# A minibinder for ribosomal protein bS6, edit by edit

Our target is small ribosomal subunit protein bS6, from Chloroflexota: MDQIRKYELVMAITPMSNEDEINSVLEKIESYINKNGGELTERDNWGIKRLSYPIQKSNEGNYVRTLFSLQASAVKELEVMLNLTEEVLLHMVSKV

Our starting minibinder has 64 residues: MKLILDGASFDVEIDEVYDVISNFMRKNGKPKLTFTVEGAEDEEEILDLLDILQKAKAEFEESQ

Backbone model:
């Protein structure tokens, strides 16, 4: 049974991205969520934080937190989409 | 807590997370895996888990 559940996404975006590129990533995420029965309910910029180890030669990431609802079956595809998004250095989805 | 890596589920404590992720990547050869967490207590634990994931991915990539 495919249920709508509440999730939290935290991702580290490359600090090399300008504001338009960051916004484009977030719009892609929101569009996907909306298309799959969900709703992005909060967006919280945690700001630039140092990475414990470099990723793609970056020592920092721009951390963005979102809260959203989504069909549980659609979460894996969201994560796959994030893996294919070069601006996203790290991501983690947590079930609320 | 429960750690879900590419759909595989592991019941783990925070001190086991690094080894679970590292072993999973070693077996599957996937530096860009998907993972979800259930039962993380707060924002601080989320950040700790991200650090652990980052460390495991960096060491896996270094070994390739």

The site spans the target's sheet, including V10, W46, Y63 and L89 through K95. Beside it lie a target helix carrying V75, K76, E79, V80 and N83, and a loop carrying S52 and Y53. The binder meets them mainly with its third strand, the preceding loop and its second helix.

All structures and binding effects here are predictions, not measurements. Each candidate is built on, and compared with, the best design so far, which we call the baseline.

## The strand and its neighbors

We begin with F to W at position 35 and L to A at position 53. Binder F35 rests on target M92 and makes a backbone hydrogen bond to target E79, while binder L53 only grazes target H91. These edits are expected to leave the complex about as stable. The tryptophan adds a hydrogen bond to target H91's backbone and the alanine makes no lasting contact, so small effects may cancel. The baseline stays.

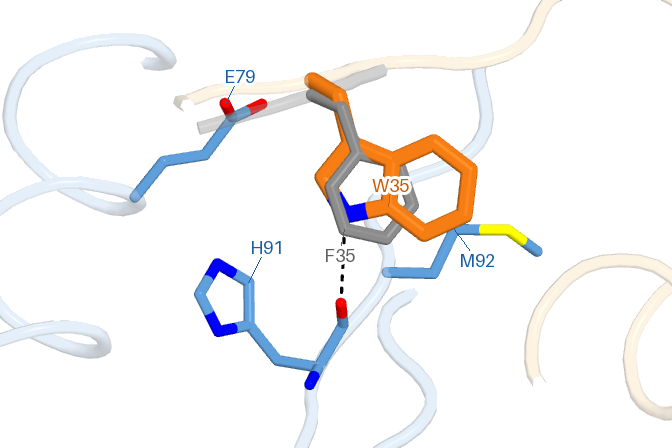
F to W at position 35 beside target E79, H91 and M92, with the old side chain gray, the new one orange and target residues blue. In every panel, a dashed line is a polar contact in that particular model; the text goes by what most predictions agree on, which may be fewer bonds.

Next come F to M at position 35 and I to T at position 46. Both old residues touch target M92, and the isoleucine, on the helix, also touches target V10. After these edits, the binder likely binds as before. Both replacements keep those contacts, suggesting some tolerance here, but neither is carried forward.

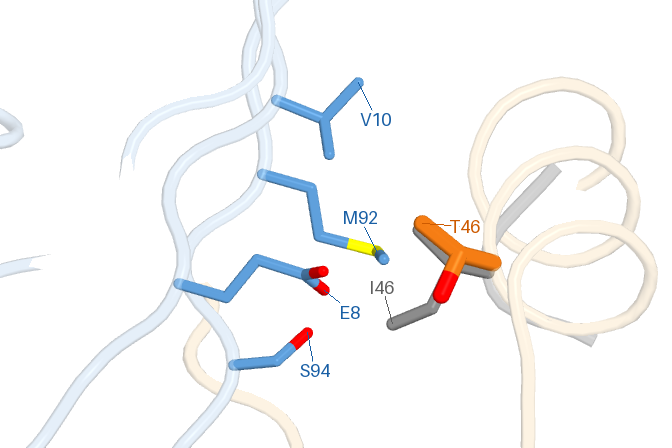
I to T at position 46, with target E8, V10, M92 and S94.

Now take L to Y at position 33 and E to K at position 38. Binder L33 hydrogen-bonds through its backbone to target N83, and binder E38 lies against target K95. The computed call is much weaker binding than the baseline, which stands. No reliable pose emerges, so repulsion between the new lysine and target K95 is only a guess.

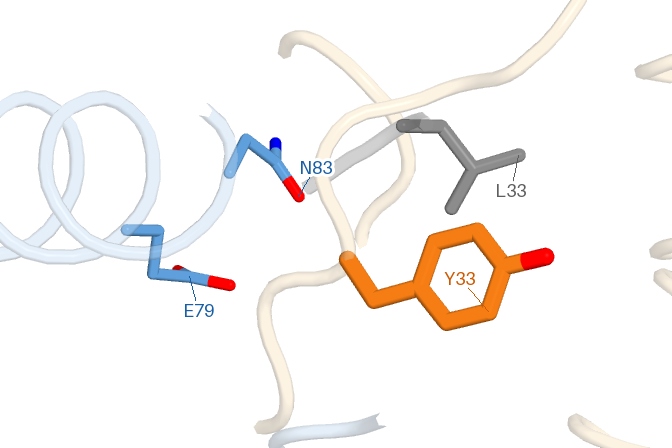
L to Y at position 33, laid onto the earlier design's pose, near target E79 and N83.

## The helix near target W46

This candidate has E to I at position 43 and K to E at position 57. Binder E43 leans on target W46, while binder K57 has no consistent partner. The predicted outcome is a greatly destabilized complex, and both edits are dropped. Without a dependable pose, contacts cannot explain why.

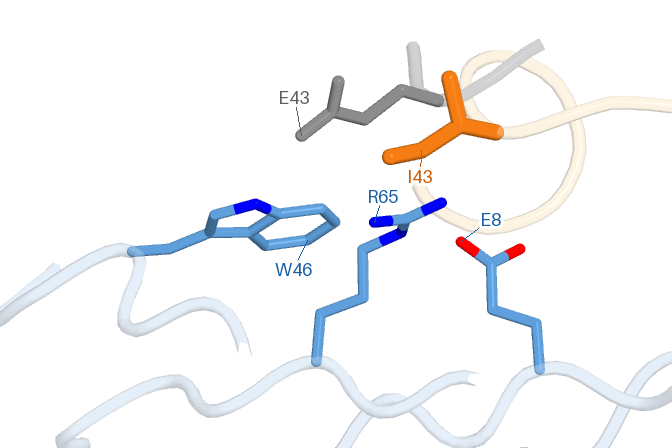
E to I at position 43, with target E8, W46 and R65.

We pair that same K to E at position 57 with L to D at position 47, where the leucine lies against target W46 and Y63. If you make these edits, predicted binding falls sharply, so the baseline holds. The pose is again uncertain. Burying a carboxylate against aromatic rings could be costly, but the shared edit at position 57 might contribute to both losses.

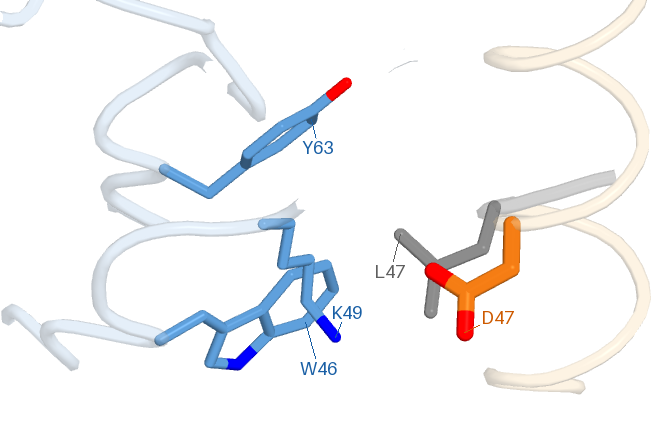
L to D at position 47, with target W46, K49 and Y63.

Consider E to R at position 43 and A to H at position 58, where the old residues touch target W46 and Y53 respectively. This candidate shows enhanced binding in the prediction. Both contacts persist, and the arginine adds a salt bridge to target D44. That charge pairing plausibly helps, though the histidine may contribute too. Both edits enter the baseline.

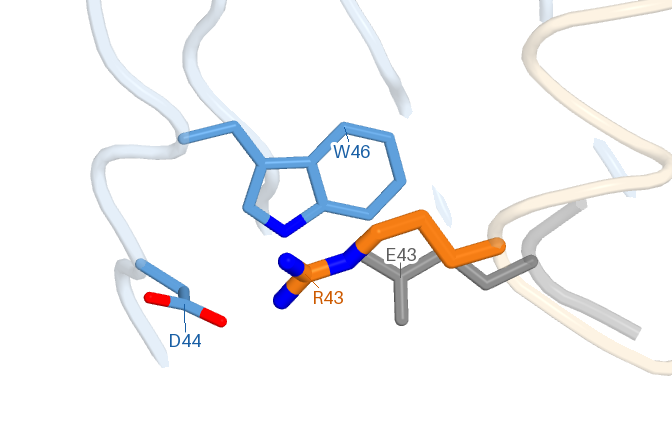
E to R at position 43, with target D44 and W46.

## The loops facing the target's helix

Here we have K to E at position 32 and, again, F to M at position 35. Binder K32 hydrogen-bonds to target N83's backbone, and binder F35 contacts target E79 and M92. Note that this pair is expected to strengthen the complex. The glutamate has no stable contact, while the methionine keeps the old contacts and adds a backbone hydrogen bond with target V93. Binder R43 also ends up near the like-charged target K49. Better strand pairing or altered charge may help, but the methionine brings no net gain in its earlier pairing, so credit is uncertain. We keep both.

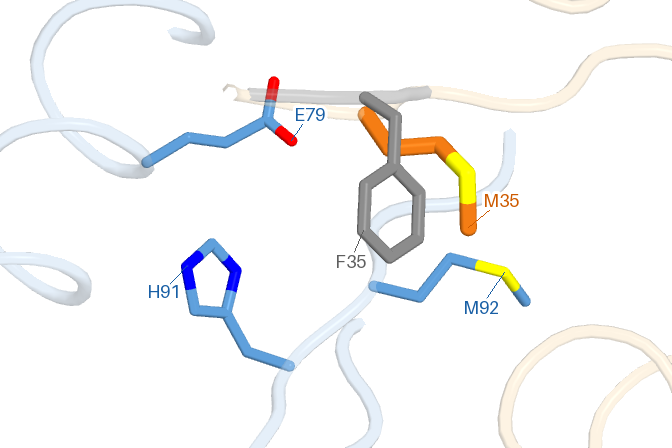
F to M at position 35, with target E79, H91 and M92.

Next are L to K at position 33 and T to N at position 34. The leucine's backbone bonds to target N83, and the threonine sits against target E79 and V80. After these edits, the binder likely binds far more loosely, and we discard them. There is no trustworthy pose to inspect; perhaps this loop needs some nonpolar character to hold its shape.

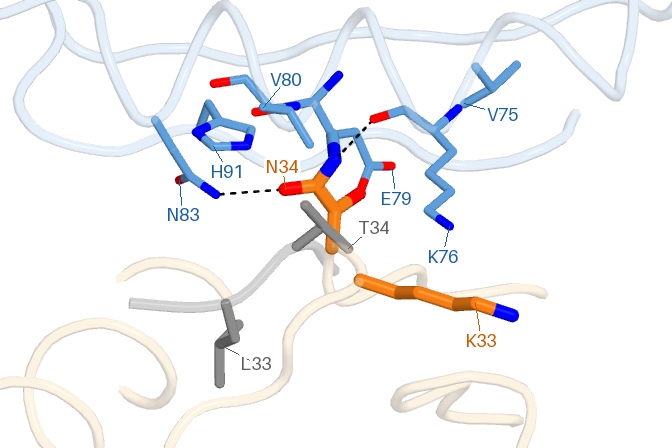
T to N at position 34 and L to K at position 33, with target V75, K76, E79, V80, N83 and H91.

Now try T to H at position 34 and I to L at position 46. The threonine touches target E79 and V80, the isoleucine target V10 and M92. The modelled call is weaker binding than the baseline, which remains. The histidine also reaches target K76, and the leucine trades target V10 for E8. A backbone hydrogen bond to target S94 appears, but those to target K76, E79 and N83 vanish, suggesting a poorer fit along the target's helix.

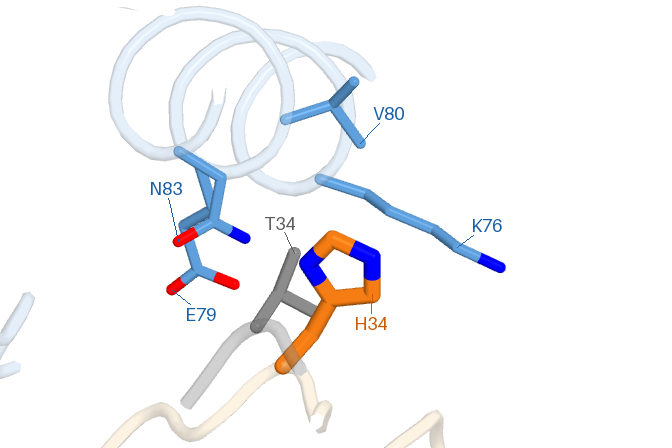
T to H at position 34, with target K76, E79, V80 and N83.

Then come D to E at position 6 and L to I at position 49. Binder D6 makes a backbone hydrogen bond to target K76, and binder L49 meets target M92. The computed outcome is a less stable complex, so neither stays. The glutamate forms a salt bridge with target K76 and the isoleucine keeps its partner, but packing on target V80, H91 and S52 is lost. The bridge apparently cannot offset that, and a beta-branched residue may sit awkwardly here in the helix.

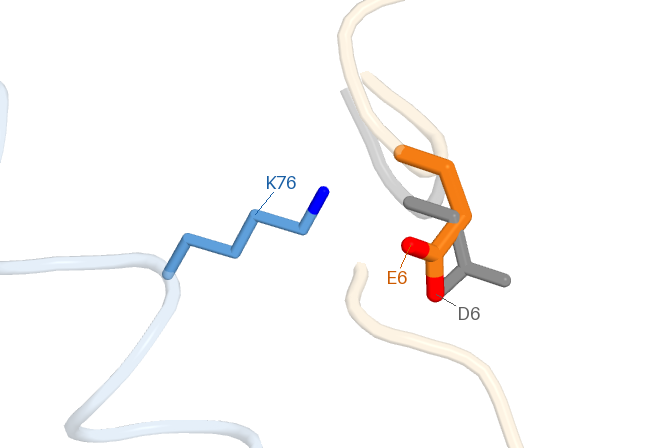
D to E at position 6, with target K76.

## Around the target's S52 and Y53 loop

This candidate has T to I at position 36 and Q to N at position 54. Binder T36 hydrogen-bonds to target E79 and touches target V93. Binder Q54 bonds to the backbone of target S52 and Y53, amid target L51, I55 and L90. If you make these edits, predicted binding rises greatly. The isoleucine gives up the hydrogen bond and settles against target V75 and V93. The shorter asparagine keeps the loop bonds while touching target Y53 and L90. Elsewhere, binder T34 reaches target K76, and binder L53 reaches target L90. Better nonpolar packing and a closer fit may both matter, and both edits join the baseline.

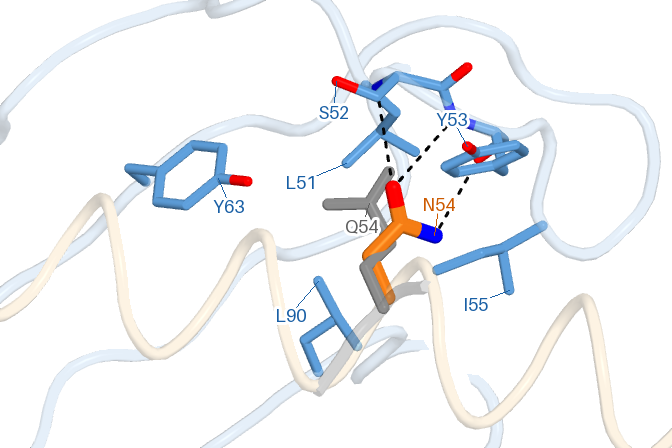
Q to N at position 54, with target L51, S52, Y53, I55, Y63 and L90.

We follow with L to I at position 33 and N to Q at position 54. The leucine's backbone bonds to target N83, and the asparagine bonds to the backbone of target S52 and Y53. This candidate's predicted binding is greatly diminished, and we set it aside. The isoleucine keeps its bond, but the glutamine misses the one to target Y53, and packing on target K76, V80 and H91 is lost. That suggests asparagine fits better, although position 33 could share the blame.

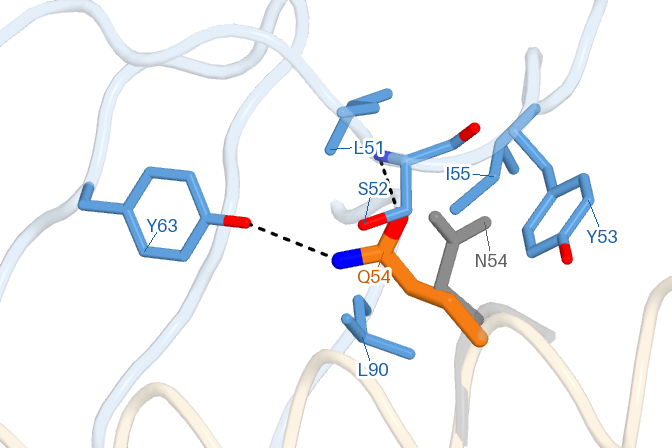
N to Q at position 54, with target L51, S52, Y53, I55, Y63 and L90.

## Across the target's sheet and its rim

Take L to F at position 47 and K to R at position 57. The leucine contacts target W46, K49 and Y63, while the lysine just brushes target L89 and L90. These edits are expected to leave the complex essentially unchanged. The ring keeps the same partners and the arginine bonds to target L89's backbone, an exposed interaction that may be worth little. The baseline stays.

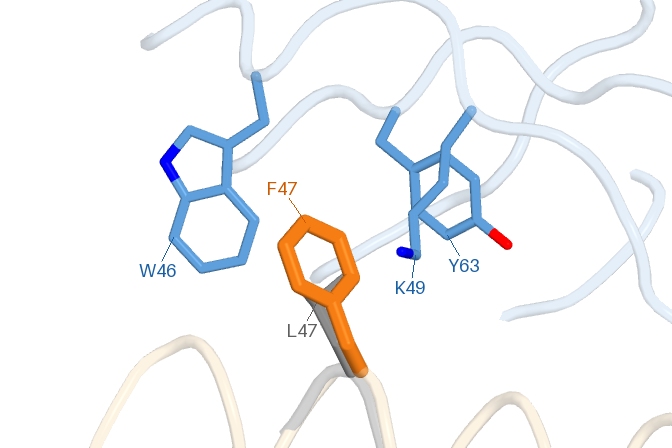
L to F at position 47, with target W46, K49 and Y63.

Next are E to P at position 38 and K to Y at position 55, where the old residues lie against target K95 and Y53 respectively. After these edits, the binder likely binds much more loosely, so neither is kept. The proline hardly reaches its partner, and the tyrosine holds no contact. The binder shifts, gaining contacts that include a salt bridge from its E32 to target K76, but losing backbone bonds to target K76 and N83. Proline may distort the strand, though the edits are not separated.

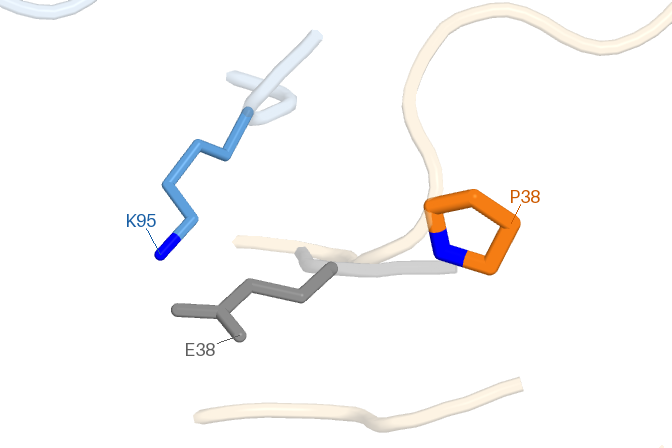
E to P at position 38, with target K95.

Now consider D to Y at position 6 and L to S at position 50. The aspartate's backbone bonds to target K76, and the leucine nestles among target V10, Y63, H91 and M92. The computed call is far weaker binding than the baseline, which we retain. The tyrosine finds no steady partner, the serine makes only a hydrogen bond to target Y63, and backbone bonds to target N83 and V93 are lost. Uncovering that largely nonpolar patch is a likely cause.

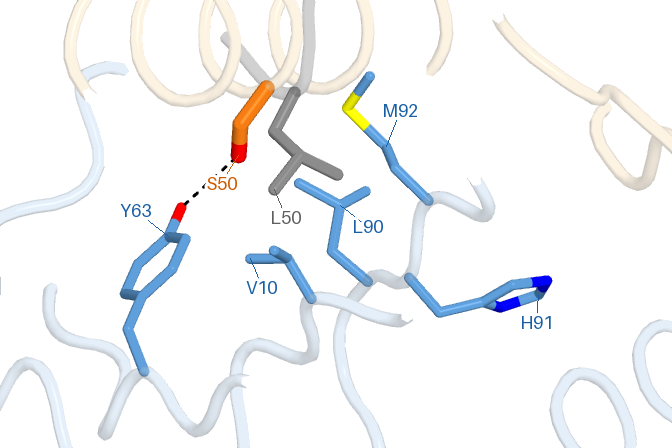
L to S at position 50, with target V10, Y63, L90, H91 and M92.

Here are D to G at position 6 and E to Y at position 59. The aspartate has its bond to target K76, and the glutamate only skims target Y53. The predicted outcome is a complex about as stable, and the baseline stands. The glycine loses the contact, while the tyrosine rests on target Y53 and hydrogen-bonds to it. Other contacts come and go, so gains and losses may balance.

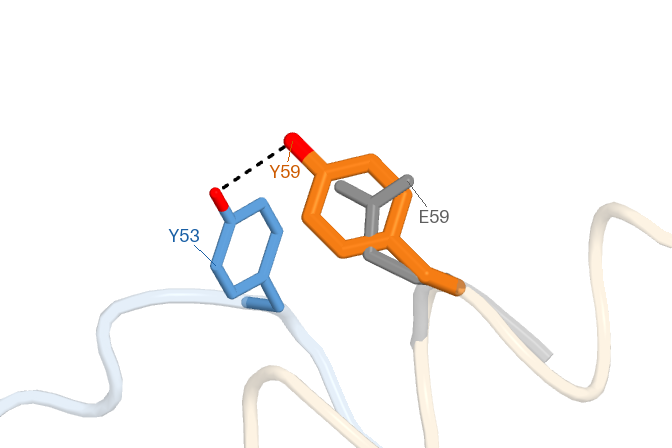
E to Y at position 59, with target Y53.

Take R to Q at position 43 and K to L at position 57. The arginine lies on target W46 near target K49, and the lysine grazes target L89 and L90. If you make these edits, predicted binding goes down, so we leave them out. The glutamine keeps target W46 without the like-charge pairing, and the leucine scarcely meets target L90. Contacts with target K76, V80 and V93 are lost farther away, so the cost may be indirect.

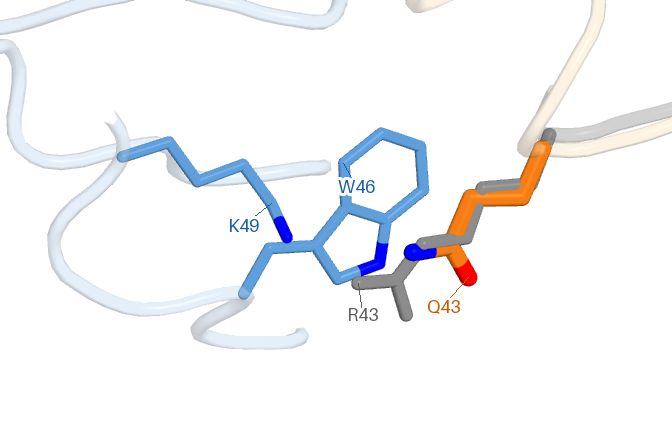
R to Q at position 43, with target W46 and K49.

## The whole interface

The best design overall is: MKLILDGASFDVEIDEVYDVISNFMRKNGKPELTMIVEGAEDREEILDLLDILNKAKHEFEESQ

It carries K to E at position 32, F to M at 35, T to I at 36, E to R at 43, Q to N at 54 and A to H at 58. It is predicted to bind far better than the start, with a confidently modelled interface.

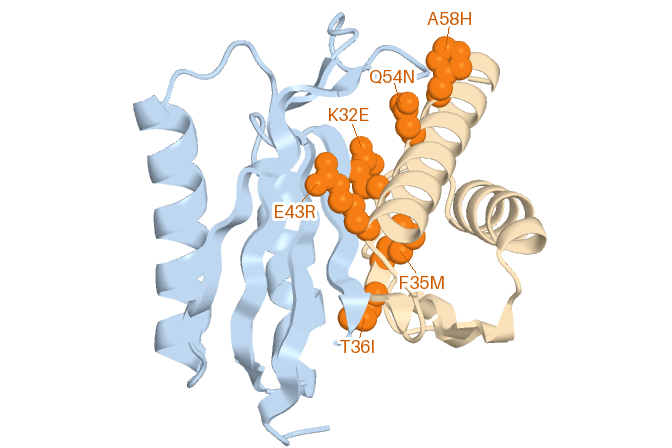
The whole final complex, with the target pale blue, the binder pale orange and side chains that differ from the start as orange spheres.

So what does this target want? The predictions favor a binder strand whose backbone at positions 35 and 37 pairs with target V93 and K95, with nonpolar side chains at 35 through 37 covering target M92, V75 and V93. On the binder's helix, they favor hydrophobic residues at 46, 47, 49 and especially 50, although threonine at 46 and phenylalanine at 47 appear tolerated. Around these, they favor arginine at 43 against target W46, asparagine at 54 bonding to the target's loop, and histidine at 58 against target Y53.

Because the edits come in pairs, the cautions are provisional. The predictions argue against replacing binder L33 or T34, and against proline at 38, a small polar residue at 50, or acids at 47 or 57. They also suggest that a new hydrogen bond or salt bridge counts for little if the surrounding packing loosens.